Mutating a minibinder against a Bacillaceae methylated-DNA--protein-cysteine methyltransferase

Target sequence: MYYYKKITTPIFKELHLVATEKGISHIFLTENEFEQFQANASIQRDDVGYTEEAVQQIEEYFAGSRKAFNLSIDLQKGTAFQREVWRALSEIPFGVTKSYQDVATLIGRPKAVRALGQANRHNPLPIVVPCHRVIGKDRRLTGYAGDKLAEKEQLLALEGILVVEGMIKEGQ

Starting binder sequence: QTEVELDIEKKEVTIDGEKYKLLDDVKAKIEKLEKLYKEGGIAILPLPAEKDGEYLVLLFFYNPKTKELKPFRINKVKKQ

A model of the two together, with the target as the first chain:
């Protein structure tokens, strides 16, 4: 049984948080993505409180008072490789970026950059698992949850990371 | 209180009397946000700026319905 809560943030006006009794399992960035999930799941509005901690921490993140999440996560999908990638993403600190190559090297799979990019794209918990902190070669922003590059820049800017014309710029 | 004055046409922003050069096309960024928020809401407009080799990102709330811009955060870019 899944439980959901819809919230509005400065970047995502229709953010749906989905939890089980074991922890948060999904974050949907659009109403359409949530509706597709809802059509095929046993899900109800959260009247128990399983999403409450996730809601609070996400609101604190957008308000600027939280830089790290401390949430129970209940992954409902992902191959062993995908889960390894998502775990590595979770270790990238607030305000820090890594390239796809950097992450591939960190998990001991330096030749798997393309597969890693696909795993990053299939992240079921965007924001909480910080796939937005992974950037392309040449420090250029590439794919975030499909074509949400503006949202990626907005998230990076909240974290104090400078993006100019789609490229990360260091302040030297 | 921090005073912020934005001049989109000159590509400048003044912060407490200090003038910074905007590094992005503000009109193009606003146009993209208006498409994204056509059903309403308040957007974040990040504006990277520079003065004498020092970089910062100004964050504005932008209301596509009213066209109002309100600064809410200044993030200085960390040096290596």
């Amino acid at each position: 049984m899944y439980y959901y809560k819809k919230i509005t943030t400065p970047i995502f006006k229709e953010l749906h948080l989905v939890a089980t009794e074991k922890g948060i399992s999904h974050i949907f960035l659009t109403e359409n993505e949530f509706e597709q999930f809802q059509a095929n799941a046993s899900i109800q509005r959260d009247d128990v409180g399983y999403t409450e901690e996730a809601v609070q921490q996400i609101e604190e993140y957008f308000a600027g008072s939280r830089k790290a999440f401390n949430l129970s996560i209940d992954l409902q999908k992902g191959t062993a490789f995908q889960r390894e990638v998502w775990r590595a993403l979770s270790e990238i600190p607030f305000g820090v970026t890594k390239s796809y190559q950097d992450v591939a090297t960190l998990i001991g799979r330096p030749k798997a950059v393309r597969a890693l990019g696909q795993a990053n794209r299939h992240n079921p918990l965007p924001i909480v698992v910080p796939c937005h902190r992974v950037i392309g070669k040449d420090r250029r922003l590439t794919g975030y949850a499909g074509d949400k590059l503006a949202e990626k820049e907005q998230l990076l800017a909240l974290e104090g990371i400078l993006v100019v014309e789609g490229m990360i710029k260091e302040g030297q | 209180q921090t005073e912020v004055e934005l001049d989109i046409e000159k590509k400048e922003v003044t912060i407490d009397g200090e003038k910074y050069k905007l590094l992005d096309d503000v009109k193009a960024k606003i146009e993209k946000l208006e498409k994204l928020y056509k059903e309403g809401g308040i957007a974040i407009l990040p504006l990277p700026a520079e003065k004498d080799g020092e970089y910062l990102v100004l964050l504005f709330f932008y209301n596509p319905k009213t066209k109002e811009l309100k600064p809410f955060r200044i993030n200085k870019v960390k040096k290596q």

Every structure and outcome here is a computed prediction, and none has been checked by experiment.

1. Q: Binder L59, on strand 5, rests against the target's A157 and L158. Does L59->D reduce binding? A: Yes, predicted binding falls, and the starting design stays. The variant cannot be placed reliably on the target, probably because burying a charge against two nonpolar side chains is costly.

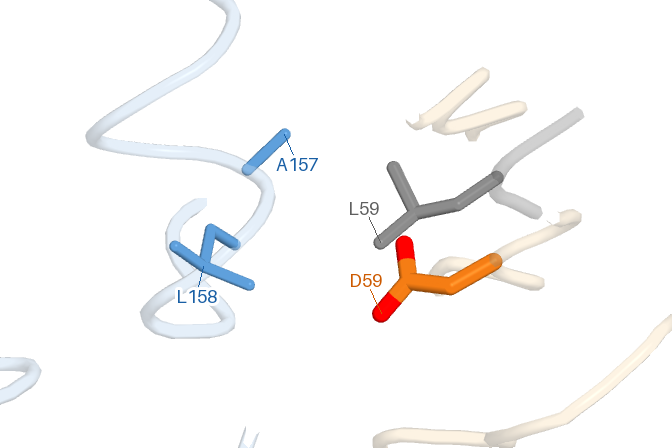
L59->D is shown with the old side chain in gray, the new one in orange, and target A157 and L158 in blue. These views use one predicted model apiece and draw its polar contacts as dashes; the text goes by what most predictions agree on, which may be fewer bonds.

2. Q: Binder I44, on strand 4, touches target P10, I11 and Q154, and its backbone hydrogen-bonds to Q154. What's the binding verdict on I44->P? A: Unfavorable: weaker predicted binding. No dependable complex emerges. Proline lacks a backbone NH and fits strands poorly, so it may disrupt both hydrogen bonding and packing.

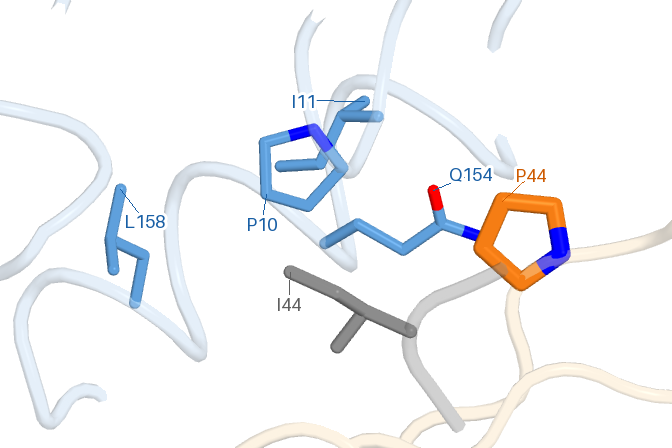
I44->P is shown with target P10, I11, Q154 and L158.

3. Q: Binder D25 lies in a loop, with no lasting target contact. May I ask whether D25->N is bad news for binding? A: No, it's good news: predicted binding improves, and the mutation is kept. N25 makes no lasting contact either. Binder R73 gains a hydrogen bond to the backbone of target F62, while binder Y37 and P46 lose contacts. Removing a negative charge near target E165 may help, though the contacts don't establish this.

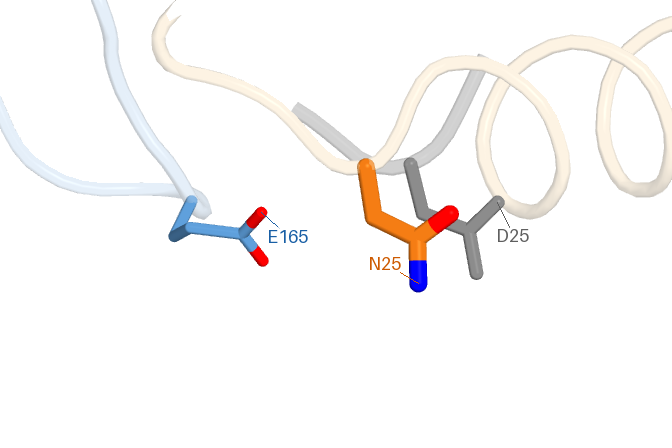
D25->N is shown with target E165.

4. Q: Binder L23, in a loop, leans on target V164. Does L23->P reduce binding? A: Yes, predicted binding drops far below that of the best design so far. The binder's placement becomes uncertain. Proline probably cannot match leucine's reach toward V164, and it may also bend the loop.

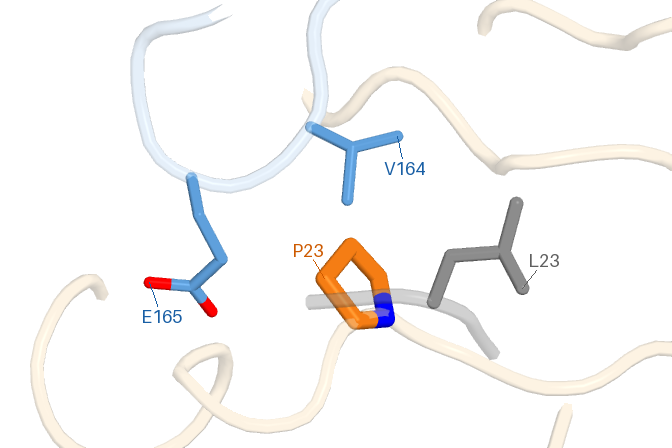
L23->P is overlaid on the earlier complex, with target V164 and E165.

5. Q: Binder loop residue N25 has no regular partner on the target. What's the verdict on N25->H? A: Unfavorable: binding is predicted to weaken, so N25 stays. Histidine only grazes target E165. Among other rearrangements, binder I44 loses its packing against target Q154, and binder P46 leaves target E153. The bulkier ring may nudge the interface indirectly.

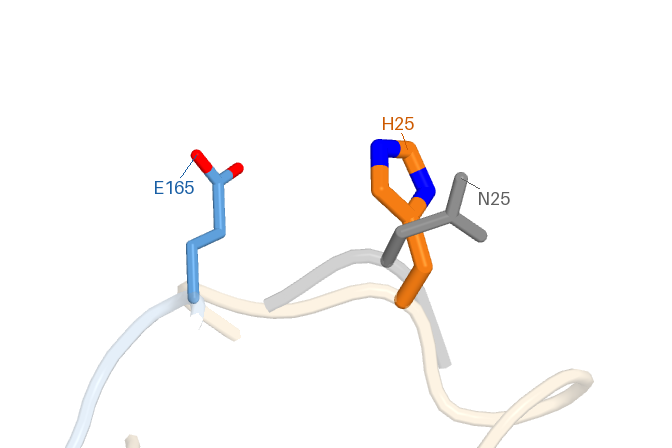
N25->H is shown with target E165.

6. Q: Binder Y55, on strand 5, lies against target L162. Might I ask whether Y55->P is bad news? A: Yes, it's bad news for predicted binding. Proline scarcely reaches L162, although binder P46 gains contact with target Q154. Losing the broad aromatic surface, and perhaps distorting the strand, would account for the decline.

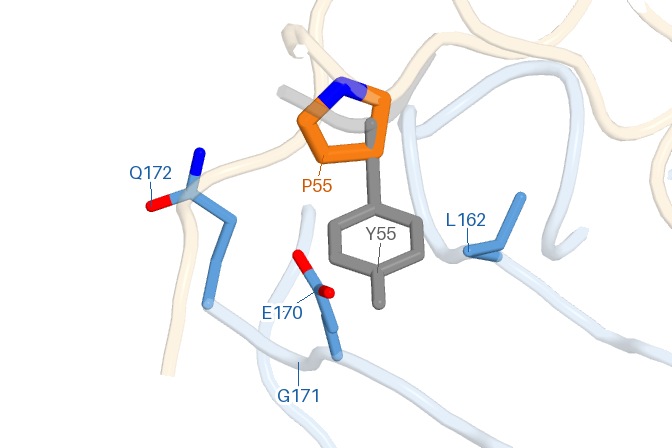
Y55->P is shown with target L162, E170, G171 and Q172.

7. Q: Binder I44 still sits against target P10, I11 and Q154. Does I44->L reduce binding? A: No, it greatly increases predicted binding, and this variant becomes the best design so far. Leucine keeps the contacts with I11 and Q154, including the backbone hydrogen bond, and lets go of P10. That alone doesn't explain so large a gain. Perhaps leucine, which branches farther from the backbone, fits with less strain.

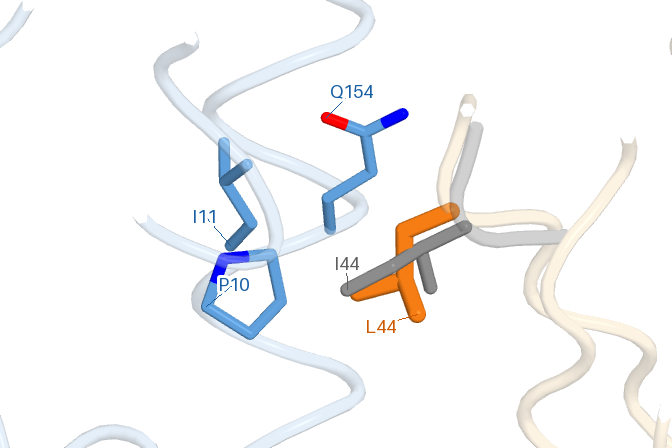
I44->L is shown with target P10, I11 and Q154.

8. Q: Binder L44 now nestles against target I11 and Q154. What's the binding verdict on L44->R? A: Unfavorable: much weaker predicted binding. The variant finds no convincing position on the target. A long, charged side chain is probably hard to accommodate where a compact nonpolar one fits.

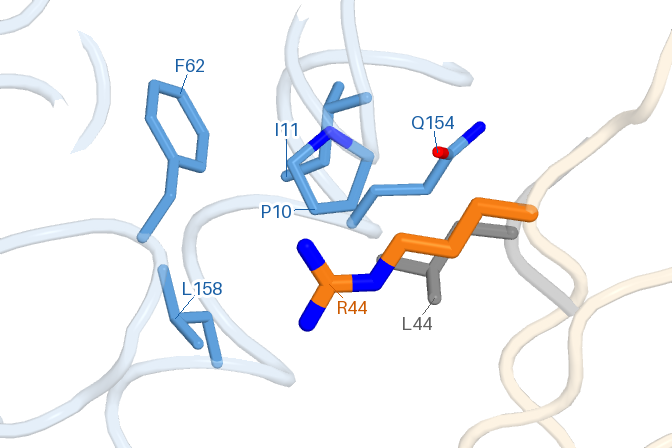
L44->R is shown with target P10, I11, F62, Q154 and L158.

9. Q: Binder L23 contacts target V164 from its loop. I would like to ask whether L23->W is bad news. A: Yes, very bad news: predicted binding is far weaker, with no trustworthy bound arrangement. Tryptophan is hydrophobic but much larger. Since proline also fares badly here, the site seems to need something of leucine's size and shape.

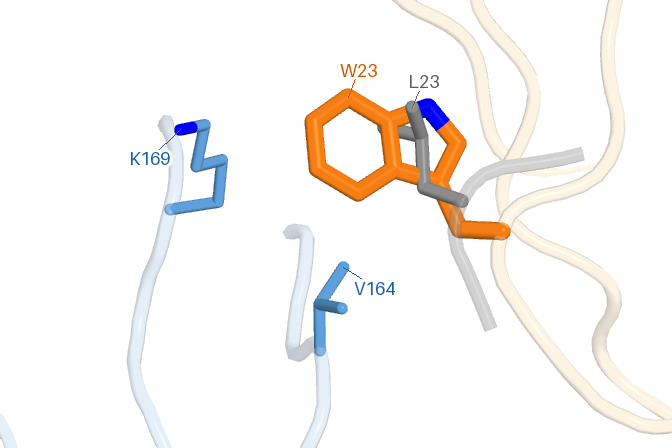
L23->W is shown with target V164 and K169.

10. Q: Binder K29, on helix 1, forms a salt bridge with target E153. Does K29->R reduce binding? A: Yes, it sharply reduces predicted binding. Arginine finds no lasting partner, and the binder shifts. Its L23 and D24 leave target V164 and E165, while its Y37 and L44 gain hydrogen bonds around target P10. The charge is unchanged, so the salt bridge may depend on lysine's length and smaller tip.

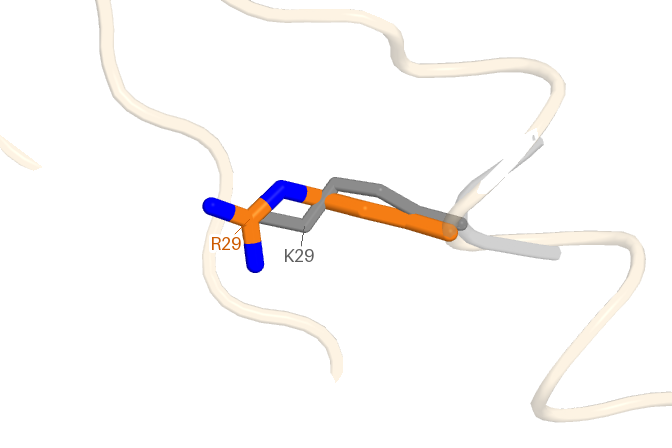
K29->R is shown with the earlier binder overlaid on the new placement and no target residue near enough to draw.

11. Q: Binder R73, on strand 6, hydrogen-bonds to the backbone of target F62 and A63. What's the verdict on R73->V? A: Unfavorable: a large loss of predicted binding. Valine makes no sustained contact, and binder L44, P46 and N75 lose interactions, despite gains at binder Y37 and F72. A short side chain without hydrogen-bond donors presumably cannot secure this edge of the interface.

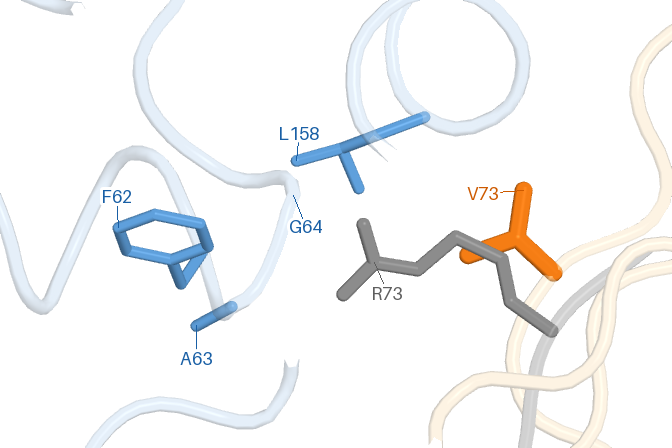
R73->V is shown with target F62, A63, G64 and L158.

12. Q: Binder G41, in a loop, has no persistent target contact. If you don't mind my asking, is G41->D bad news? A: No, it's good news: predicted binding strengthens, and D41 is carried forward with N25 and L44. The aspartate settles against target K13. Binder Y37 also meets K13 and hydrogen-bonds to target Q154, while the backbone of binder I42 bonds to K13. An acidic residue beside this lysine may help organize the loop, though no salt bridge is seen.

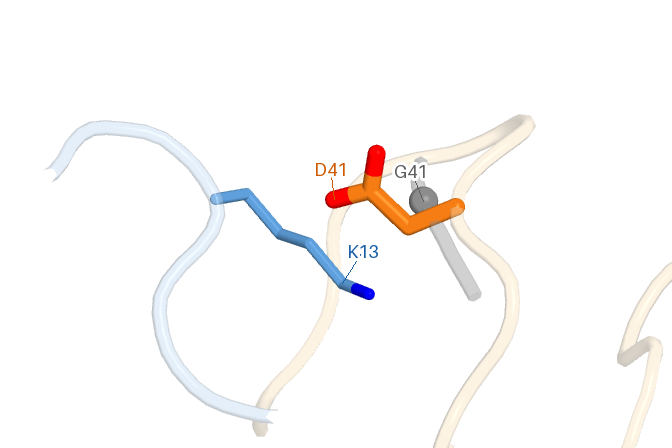
G41->D is shown with target K13.

13. Q: In the best design so far, L44 touches target I11, Q154 and L158. Does the reversal L44->I reduce binding? A: Yes, predicted binding falls steeply. Isoleucine keeps the backbone hydrogen bond to Q154 but trades target L158 for P10, and binder Y37 and D41 stop packing against target K13. Leucine is thus favored in both backgrounds, suggesting that the position of the branch matters.

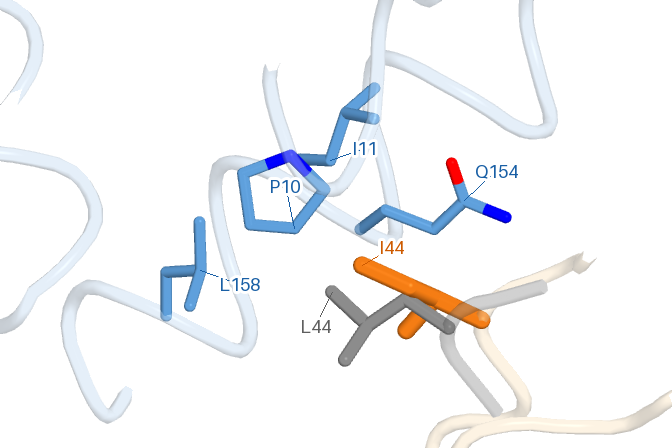
L44->I is shown with target P10, I11, Q154 and L158.

14. Q: Binder L56, on strand 5, just brushes target L162. What's the binding verdict on L56->F? A: Indifferent: no real change is predicted, and L56 stays. Phenylalanine makes equally slight contact, and new interactions at binder L44, P48 and R73 bring no clear benefit. This side chain probably contributes little to the interface.

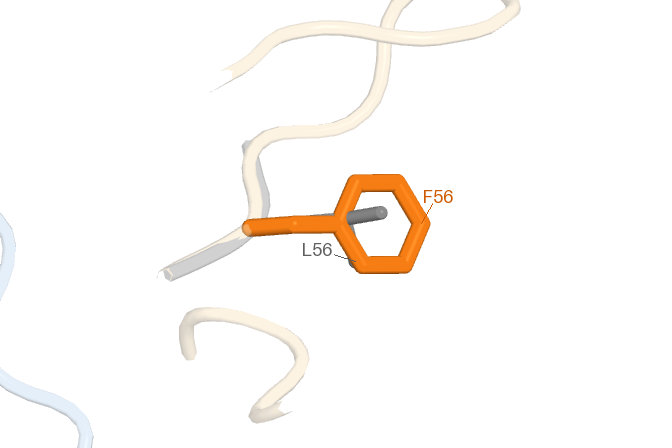
L56->F is shown with no target residue near enough to draw.

15. Q: Binder L36, on helix 1, lightly touches target A150. May I ask whether L36->F is bad news? A: Yes, binding is expected to weaken. Phenylalanine holds no regular contact, and binder Y37 and D41 lose their packing against target K13. The larger ring may disturb the neighboring loop that carries them.

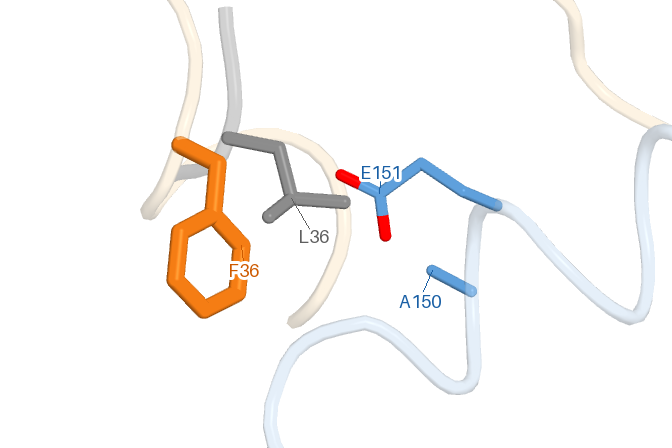
L36->F is shown with target A150 and E151.

16. Q: Binder R73 still hydrogen-bonds to the backbone of target F62 and A63. Does R73->Y reduce binding? A: Yes, it greatly reduces predicted binding, and no reliable complex is found. Tyrosine can donate a hydrogen bond, but like valine it lacks arginine's flexible reach and multiple donors, which this site appears to need.

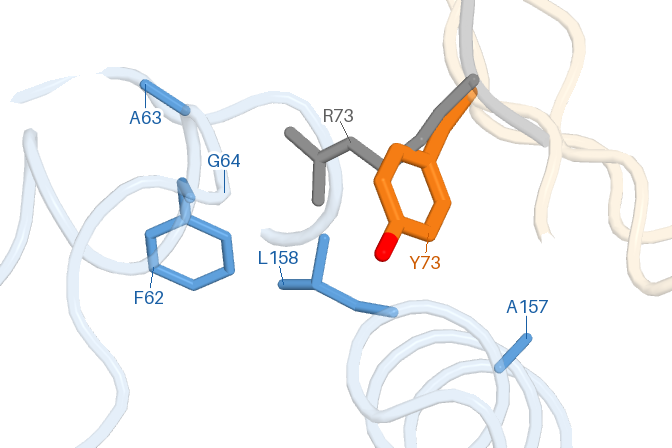
R73->Y is shown with target F62, A63, G64, A157 and L158.

The best design overall carries D25->N, G41->D and I44->L. It is predicted to bind far better than the starting design, with a confidently modelled interface.

Final binder sequence: QTEVELDIEKKEVTIDGEKYKLLDNVKAKIEKLEKLYKEGDIALLPLPAEKDGEYLVLLFFYNPKTKELKPFRINKVKKQ

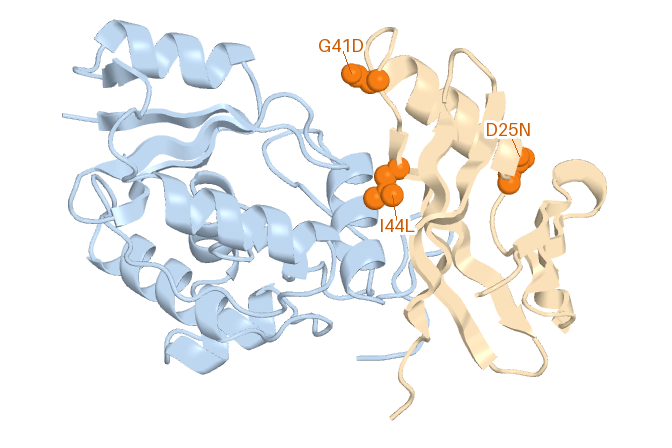
The final complex is shown with the target in pale blue, the binder in pale orange, and the mutated side chains N25, D41 and L44 as orange spheres.

What does this target want from a binder? The predictions favor a largely nonpolar sheet face with closely fitted side chains. Binder position 44 prefers leucine to isoleucine against target I11, Q154 and L158. Binder L59 covers target A157 and L158, binder Y55 meets target L162, and binder L23 reaches from its loop to target V164.

Around that surface, the predictions favor specific polar residues on the binder: lysine at 29 for target E153, arginine at 73 for the backbone of target F62 and A63, and aspartate at 41 beside target K13. Asparagine at 25 and leucine at 36 are also preferred, despite little direct contact. The predictions argue against charge at binder positions 44 and 59, proline at 23, 44 and 55, and bulky rings at 23, 36 and 73. Even swaps that preserve charge or size, such as K29->R and L44->I, can carry a large predicted cost.